A nanobody against Marseillevirus translation initiation factor 1

A phenylalanine sat on a strand of the target, translation initiation factor 1 from Marseillevirus LCMAC202, offering an aromatic ring amid charged and aliphatic neighbours. The binder facing it was a nanobody of 119 residues. All structures and binding outcomes here were computed, not measured.

Target sequence: MNTLNFTAKNPFNPVNIDEDDQKTYKLHLHVQQRNARQRITTLTGLPNTYDFKTLLKDIKKRYCCSGFVADDLKATDNRFNKLLQFTGDQRNSIAKYLVAQKVAEQKDITIHGY

Starting nanobody: QVQLQESGGGLVQAGGSLRLSCAASGITSDRYNLAWYRQTPGKQRERIAIIGVIGETEYVDSVKGRFTISRDDAKNTMYLQMNSLIPEDTAVYYCNLILYEDEGSENFWGRGTQVTVSS

Backbone model:
Amino acid sequence: MNTLNFTAKNPFNPVNIDEDDQKTYKLHLHVQQRNARQRITTLTGLPNTYDFKTLLKDIKKRYCCSGFVADDLKATDNRFNKLLQFTGDQRNSIAKYLVAQKVAEQKDITIHGY
Amino acid sequence: QVQLQESGGGLVQAGGSLRLSCAASGITSDRYNLAWYRQTPGKQRERIAIIGVIGETEYVDSVKGRFTISRDDAKNTMYLQMNSLIPEDTAVYYCNLILYEDEGSENFWGRGTQVTVSS
């Protein structure tokens, strides 16, 4: 819980490098076999207020897949109770995308086989 | 328009079993979660089981091990197998469908089916 952090804008240090780092999240990528021929990738750990529309549109275009936002049934924190689901095994592609777009650092992304 | 129809409710002795069904019509995609809720008079409707878009299931503790949710996507039908029933399971049972678009969702509800467990 942030207190009233009225971050006083420091006029002597106008570049706020930490603001870019404040968007890094602890993210998880899983793959599951939907049937004998189809796999799906799930991404969890983004807050419910994240701009999923832009994220979905960009990933779907870049990797020629489909995707949507659904409820994360395993979530215990109601601020992080959504997941994104994508067709195919997109774990490595999505991890690279997330790092390149500064959503997360590689160390904050866990790629699960299972 | 999505419509849900429950069946399989009724009167059963404690220790017995019932299988509830929920048939869905008017669904436009396979992107949906399915859940069973129950409600006793004077209390809020409680979700007791859910089966997710990726096939994951979750149960509340009071039914875990006794109830099993499943889905048959070819028939757009969900089931709740209810074993080892106790009088506290007496309630109106509702099926719920959560239909997902790329983002956002819409909830649909059945009319409910009464389950009564006698001692």
């Amino acid at each position: 819980m942030n207190t009233l952090n009225f971050t006083a804008k420091n006029p002597f240090n106008p570049v706020n490098i930490d603001e870019d780092d404040q968007k890094t999240y602890k993210l998880h990528l899983h793959v599951q076999q939907r049937n004998a021929r189809q796999r799906i990738t799930t991404l969890t750990g983004l807050p419910n207020t994240y701009d999923f529309k832009t994220l979905l549109k960009d990933i779907k275009k870049r990797y020629c897949c489909s995707g949507f936002v659904a409820d994360d049934l395993k979530a215990t924190d109601n601020r992080f109770n959504k997941l994104l689901q994508f067709t195919g095994d997109q774990r490595n592609s999505i991890a690279k995308y997330l790092v390149a777009q500064k959503v997360a650092e590689q160390k904050d992304i866990t790629i699960h086989g299972y | 328009q999505v419509q849900l129809q429950e069946s399989g409710g009724g009167l059963v002795q404690a220790g017995g079993s019932l299988r509830l069904s929920c048939a869905a019509s008017g669904i436009t995609s396979d992107r949906y979660n399915l859940a069973w809720y129950r409600q006793t008079p004077g209390k809020q409707r409680e979700r007791i089981a859910i089966i997710g878009v990726i096939g994951e299931t979750e149960y509340v503790d009071s039914v875990k091990g006794r109830f099993t949710i499943s889905r048959d996507d070819a028939k757009n039908t969900m089931y709740l197998q209810m074993n080892s029933l106790i009088p506290e399971d007496t309630a109106v049972y509702y099926c719920n469908l959560i239909l997902y678009e790329d983002e956002g969702s819409e909830n649909f509800w059945g009319r409910g089916t009464q389950v009564t467990v006698s001692s």

Numbering runs sequentially along each chain, without an antibody scheme. Each mutant was made from the best design so far, called the baseline, and compared with it.

The first mutant combined Y100F and E101T in CDR3. Tyr100 had packed against the target's Phe68, Ala70 and Asp71, hydrogen bonding to Asp71's side chain and backbone, while Glu101 had only grazed Phe68 and Val69. For this binder, the pair was predicted to hinder binding. Phe100 lost Asp71, Thr101 made no steady contact, and the binder's Asp102 lost its backbone hydrogen bond to the target's Val69. The missing hydroxyl was a likely cause.

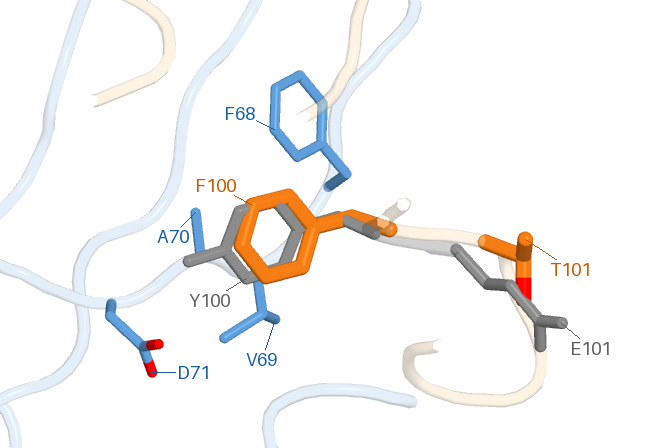
Y100F and E101T near the target's Phe68, Ala70 and Asp71, with old side chains gray, new ones orange and target residues blue. These views use one predicted model apiece and draw its polar contacts as dashes; the text goes by what most predictions agree on, which may be fewer bonds.

Next came I54L and E58L in CDR2. Ile54 had rested on the target's Ile40, and Glu58 had touched Leu73 and Lys74, forming a salt bridge with the lysine. These replacements were expected to strengthen the complex, and both entered the baseline. Leu54 reached the target's Gln32 as well as Ile40, while Leu58 kept only Leu73. Better nonpolar packing may have outweighed the lost salt bridge.

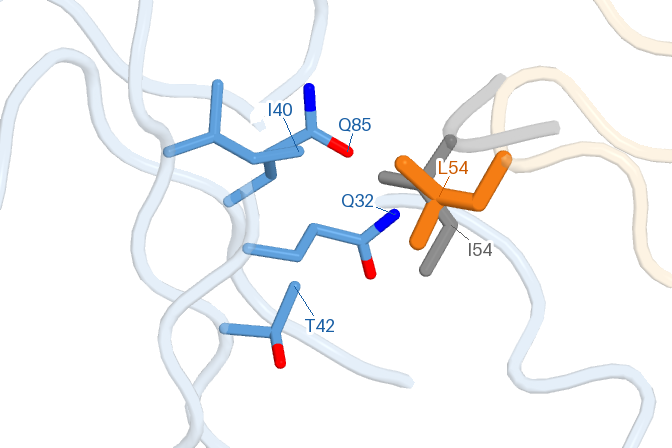
I54L beside the target's Gln32, Ile40, Thr42 and Gln85.

R31N in CDR1 was then paired with Y100F. Arg31 had lain against the target's Phe68, and Tyr100 had held Asp71. As a result of these replacements, much predicted affinity was lost. Asn31 kept Phe68 and hydrogen bonded to the target's Arg34, but Phe100 again let go of Asp71, and the backbone bond to Val69 again vanished. The repetition suggested that the hydroxyl helped position the loop.

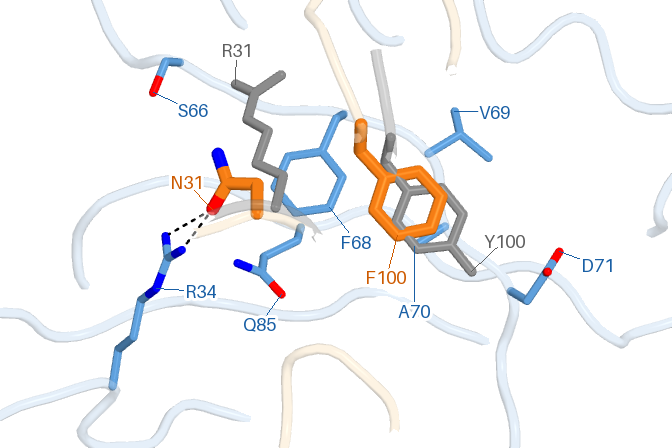
Y100F and R31N with the target's Arg34, Phe68 and Asp71.

I50V and Y100K altered a CDR2 isoleucine that touched the target's Leu73 and the tyrosine spanning Phe68, Ala70 and Asp71. Owing to this pair, the modelled complex weakened greatly. No reliable binding arrangement emerged, so contacts could not explain the result, although a flexible lysine would plausibly be a poor substitute for a flat ring.

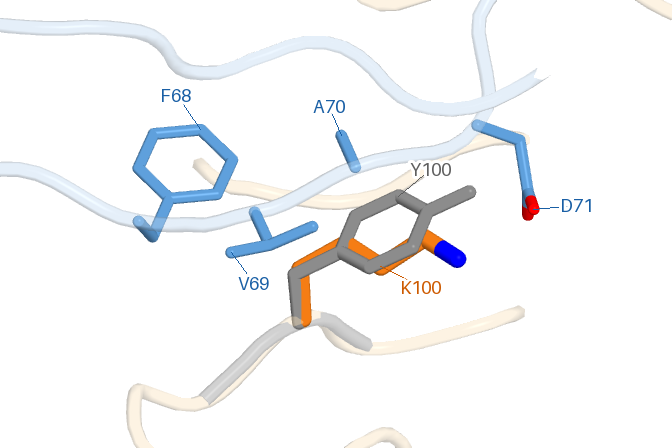
Y100K laid onto the baseline's pose, near the target's Phe68, Ala70 and Asp71.

Another mutant joined R31N to G104S in CDR3. Arg31 had contacted the target's Phe68, and Gly104 had no lasting contact. For this binder, the two were predicted to help binding, and they were carried forward. Asn31 still lay on Phe68 and Ser104 stayed clear of the target, leaving the gain unexplained. The result did cast further suspicion on Y100F in the earlier R31N mutant.

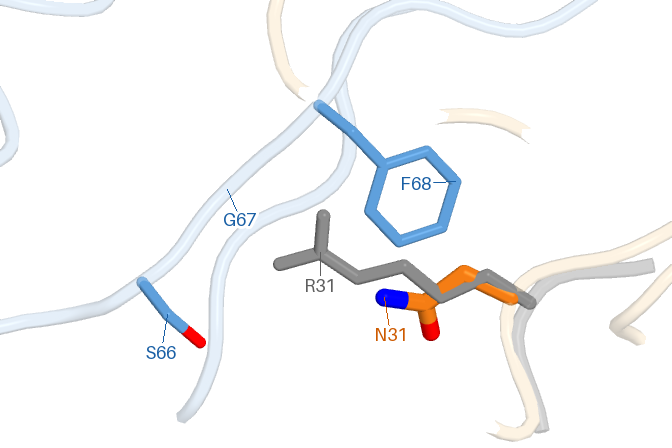
R31N beside the target's Ser66, Gly67 and Phe68.

L54I and E56D followed in CDR2, where Leu54 had covered the target's Gln32 and Ile40 and Glu56 had leaned on Leu73. The combination was expected to weaken the complex. Asp56 still met Leu73, but Ile54 held only Gln32. Isoleucine branches closer to the backbone than leucine and may have fitted this surface less well.

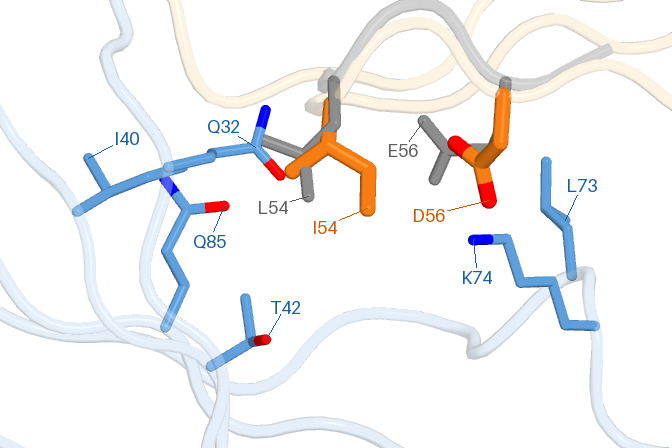
L54I and E56D with the target's Gln32, Ile40 and Leu73.

Y100H and D102F changed CDR3 together. Tyr100 had contacted the target's Phe68, Ala70 and Asp71, while Asp102 had made a salt bridge to Lys60, on a helix, and a backbone hydrogen bond to Val69. With these replacements, predicted affinity fell steeply. The mutant could not be placed confidently on the target, perhaps because two polar anchors had been disturbed at once.

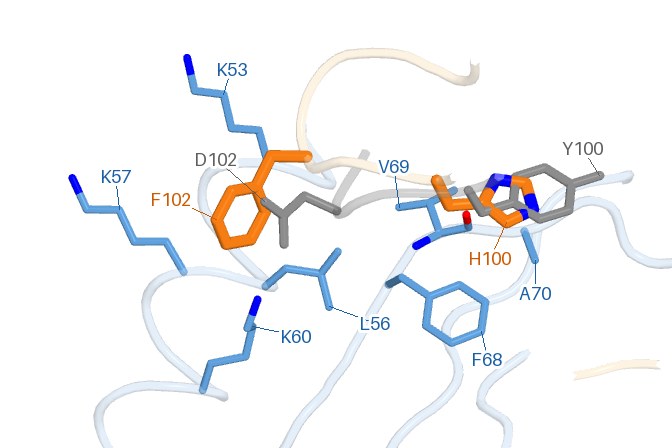
D102F and Y100H near the target's Lys60, Phe68 and Val69.

The next replacements were L34V in CDR1 and V53N in CDR2. The binder's Leu34 had no steady contact, and its Val53 only brushed the target's Gln85. Owing to the pair, the modelled complex strengthened, and this mutant became the baseline. Asn53 hydrogen bonded to Gln85, and Leu54 now packed there too, although the binder's Asp30 lost a salt bridge with the target's Arg34. Matching amide to amide probably helped, but the binder's Val34, still out of contact, could have acted indirectly.

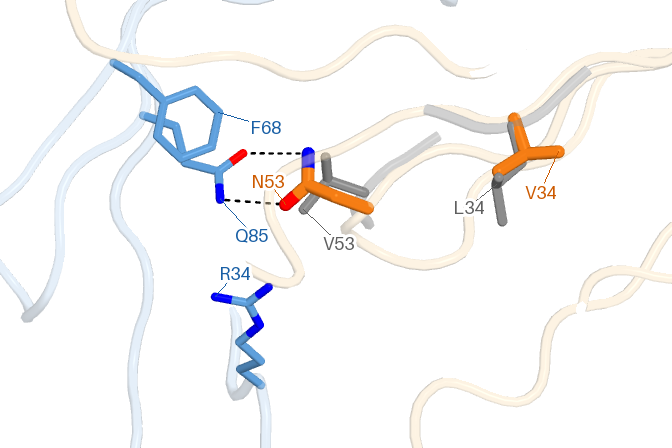
V53N and L34V with the target's Arg34, Phe68 and Gln85.

D102Q and E103Y came next. Asp102 had bonded to the target's Lys60 and Val69, and Glu103 had rested against Lys53. For this binder, the replacements were predicted to hinder binding. Tyr103 spread over the target's Lys53, Leu56 and Lys57, but Gln102 made only glancing contacts, and Tyr100 no longer packed on Asp71. The added surface apparently could not repay the lost bonds.

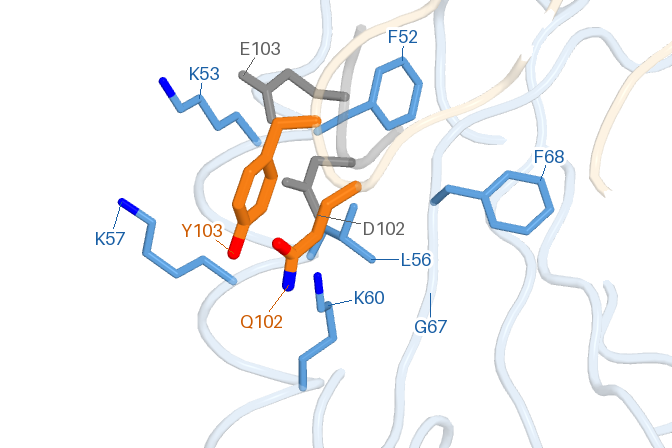
D102Q and E103Y beside the target's Lys53, Leu56, Lys57 and Lys60.

N31K and D102T replaced the asparagine on the target's Phe68 and the aspartate linking Lys60 and Val69. These were expected to weaken the complex substantially. Lys31 kept Phe68, and the binder's Asp30 regained Arg34. Thr102 preserved the backbone bond and touched the target's Leu56, but made no salt bridge. Removing a negative charge while adding a positive one may have suited this lysine-bearing site poorly.

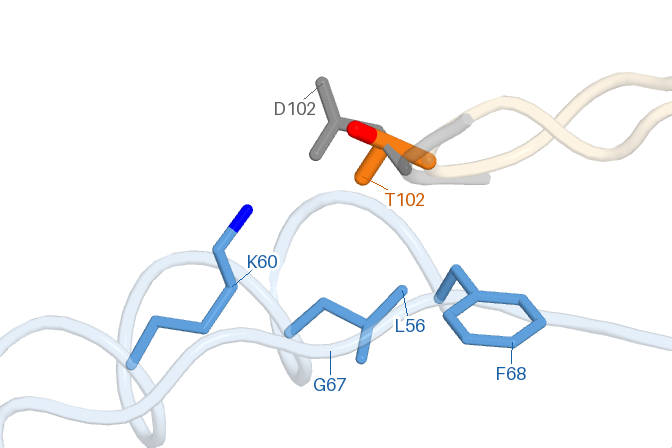
D102T near the target's Leu56, Lys60 and Phe68.

Y100S and D102E shortened the residue bonded to the target's Asp71 and lengthened the one paired with Lys60. As a result, a large share of predicted affinity was lost. No dependable pose was found. Serine retained a hydroxyl, but presumably could supply neither tyrosine's reach nor its packing.

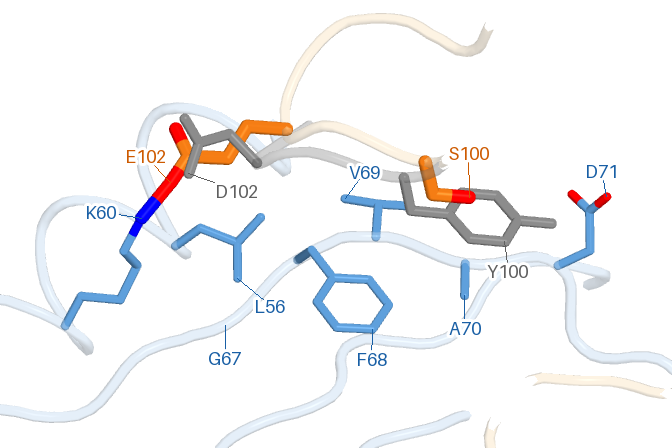
D102E and Y100S with the target's Lys60, Phe68 and Asp71.

D102E was also tested with E101L. Glu101 had skimmed the target's Phe68, and Asp102 had held Lys60 and Val69. Owing to these replacements, the modelled complex weakened. Leu101 remained peripheral, and Glu102 kept the salt bridge but lost the backbone bond. The binder's packing on Asp71 and Lys53 also lapsed, despite new hydrogen bonds to the target's Arg34 and Gln32. The extra methylene may have shifted the loop.

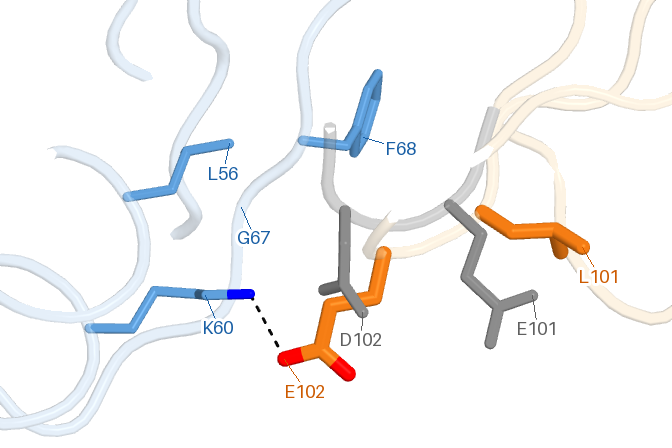
D102E and E101L beside the target's Leu56, Lys60 and Phe68.

In the mutant with I50V and D102V, the old residues had contacted the target's Leu73 and its Lys60 and Val69, respectively. For this binder, the pair was predicted to hinder binding severely. Val50 still reached Leu73, whereas Val102 lost both polar links and merely brushed its surroundings. A nonpolar side chain facing a lysine seemed the likelier culprit.

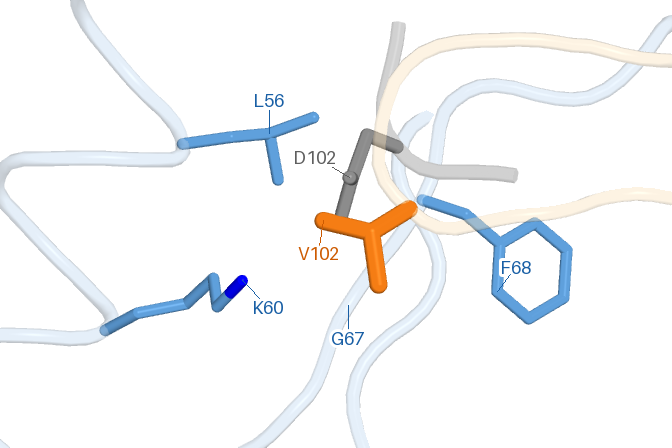
D102V near the target's Leu56, Lys60 and Phe68.

D102N and E103F removed two acids, the first bonded to the target's Lys60 and Val69, the second lying on Lys53. The replacements were expected to weaken the complex. Asn102 kept the backbone bond and hydrogen bonded to Lys60, and Phe103 still met Lys53. With the contacts so similar, lost attraction to the two lysines was a reasonable explanation.

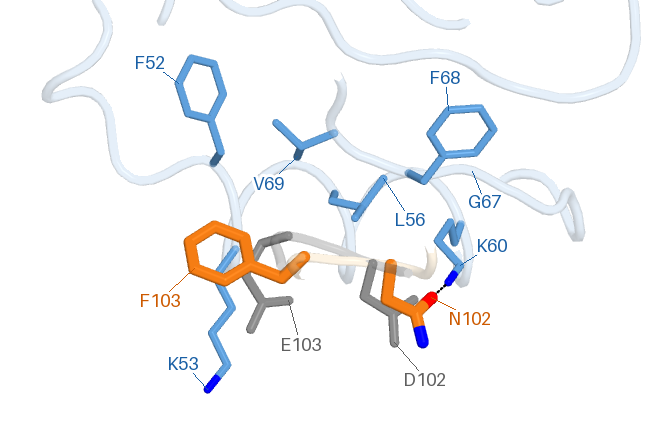
D102N and E103F with the target's Lys53, Lys60 and Val69.

L54Q was combined with I98N in CDR3. Leu54 had packed against the target's Gln32, Ile40 and Gln85, while Ile98 had scarcely reached Asp71. As a result of the pair, predicted affinity dropped sharply. The model gave no trustworthy pose. Either polar replacement might have been responsible, by spoiling the packing or unsettling CDR3.

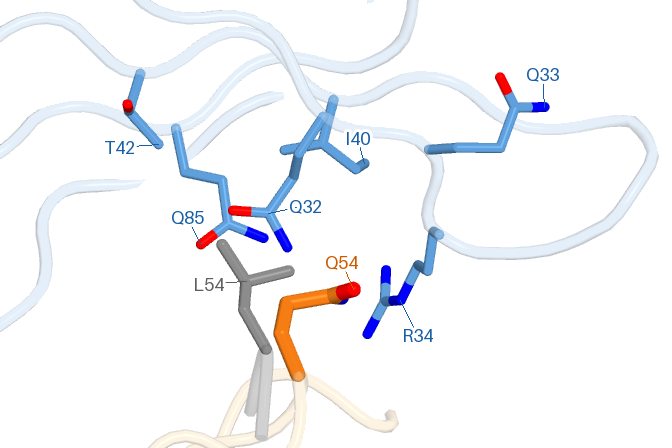
L54Q laid onto the baseline's pose, near the target's Gln32, Ile40 and Gln85.

I50F and E103Y put aromatic rings where Ile50 had touched the target's Leu73 and Glu103 its Lys53. Owing to these replacements, the modelled complex weakened. Both rings kept the same partners, and Leu54 gained a backbone hydrogen bond to the target's Gln32, so the contacts offered no clear explanation. Extra bulk or lost charge may have mattered.

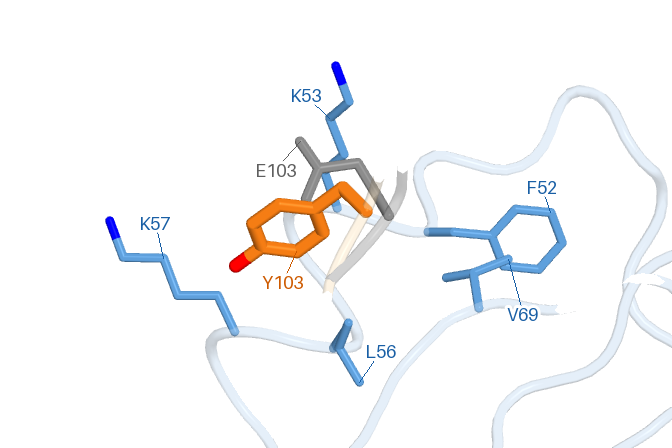
E103Y beside the target's Lys53, Leu56 and Lys57.

The best design was therefore the baseline carrying R31N, L34V, V53N, I54L, E58L and G104S. It was predicted to bind far better than the starting nanobody, with a confidently modelled interface.

Final nanobody: QVQLQESGGGLVQAGGSLRLSCAASGITSDNYNVAWYRQTPGKQRERIAIIGNLGETLYVDSVKGRFTISRDDAKNTMYLQMNSLIPEDTAVYYCNLILYEDESSENFWGRGTQVTVSS

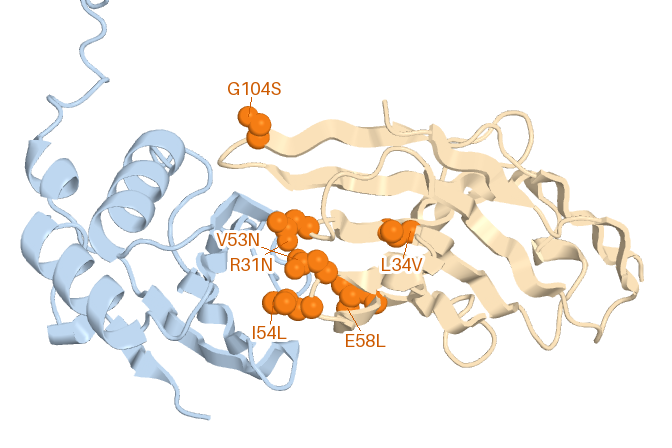
The final complex, with the target pale blue, the binder pale orange and side chains differing from the start as orange spheres.

The predictions favored two anchors in CDR3. Tyr100 offered a ring to the target's Phe68 and Ala70 and a hydroxyl to Asp71, while Asp102 offered a short acid to Lys60 and its backbone to Val69. Every mutant that altered either fared worse, even with conservative replacements. Because replacements always came in pairs, individual contributions remained inferences.

Around these anchors, the predictions favored the binder's Leu54 against the target's Gln32, Ile40 and Gln85, and its Asn53 as a hydrogen-bonding partner for Gln85. The binder's Ile50, Glu56 and Leu58 gathered around the target's Leu73, its Asn31 lay on Phe68, and its Glu103 faced Lys53. Salt bridges to the target's Arg34 and Lys74 appeared dispensable. The changes to avoid, on these predictions, were removing the ring or hydroxyl at binder position 100, lengthening or neutralizing the acid at 102, trading Leu54 for isoleucine or glutamine, and exchanging Glu103 for an aromatic residue.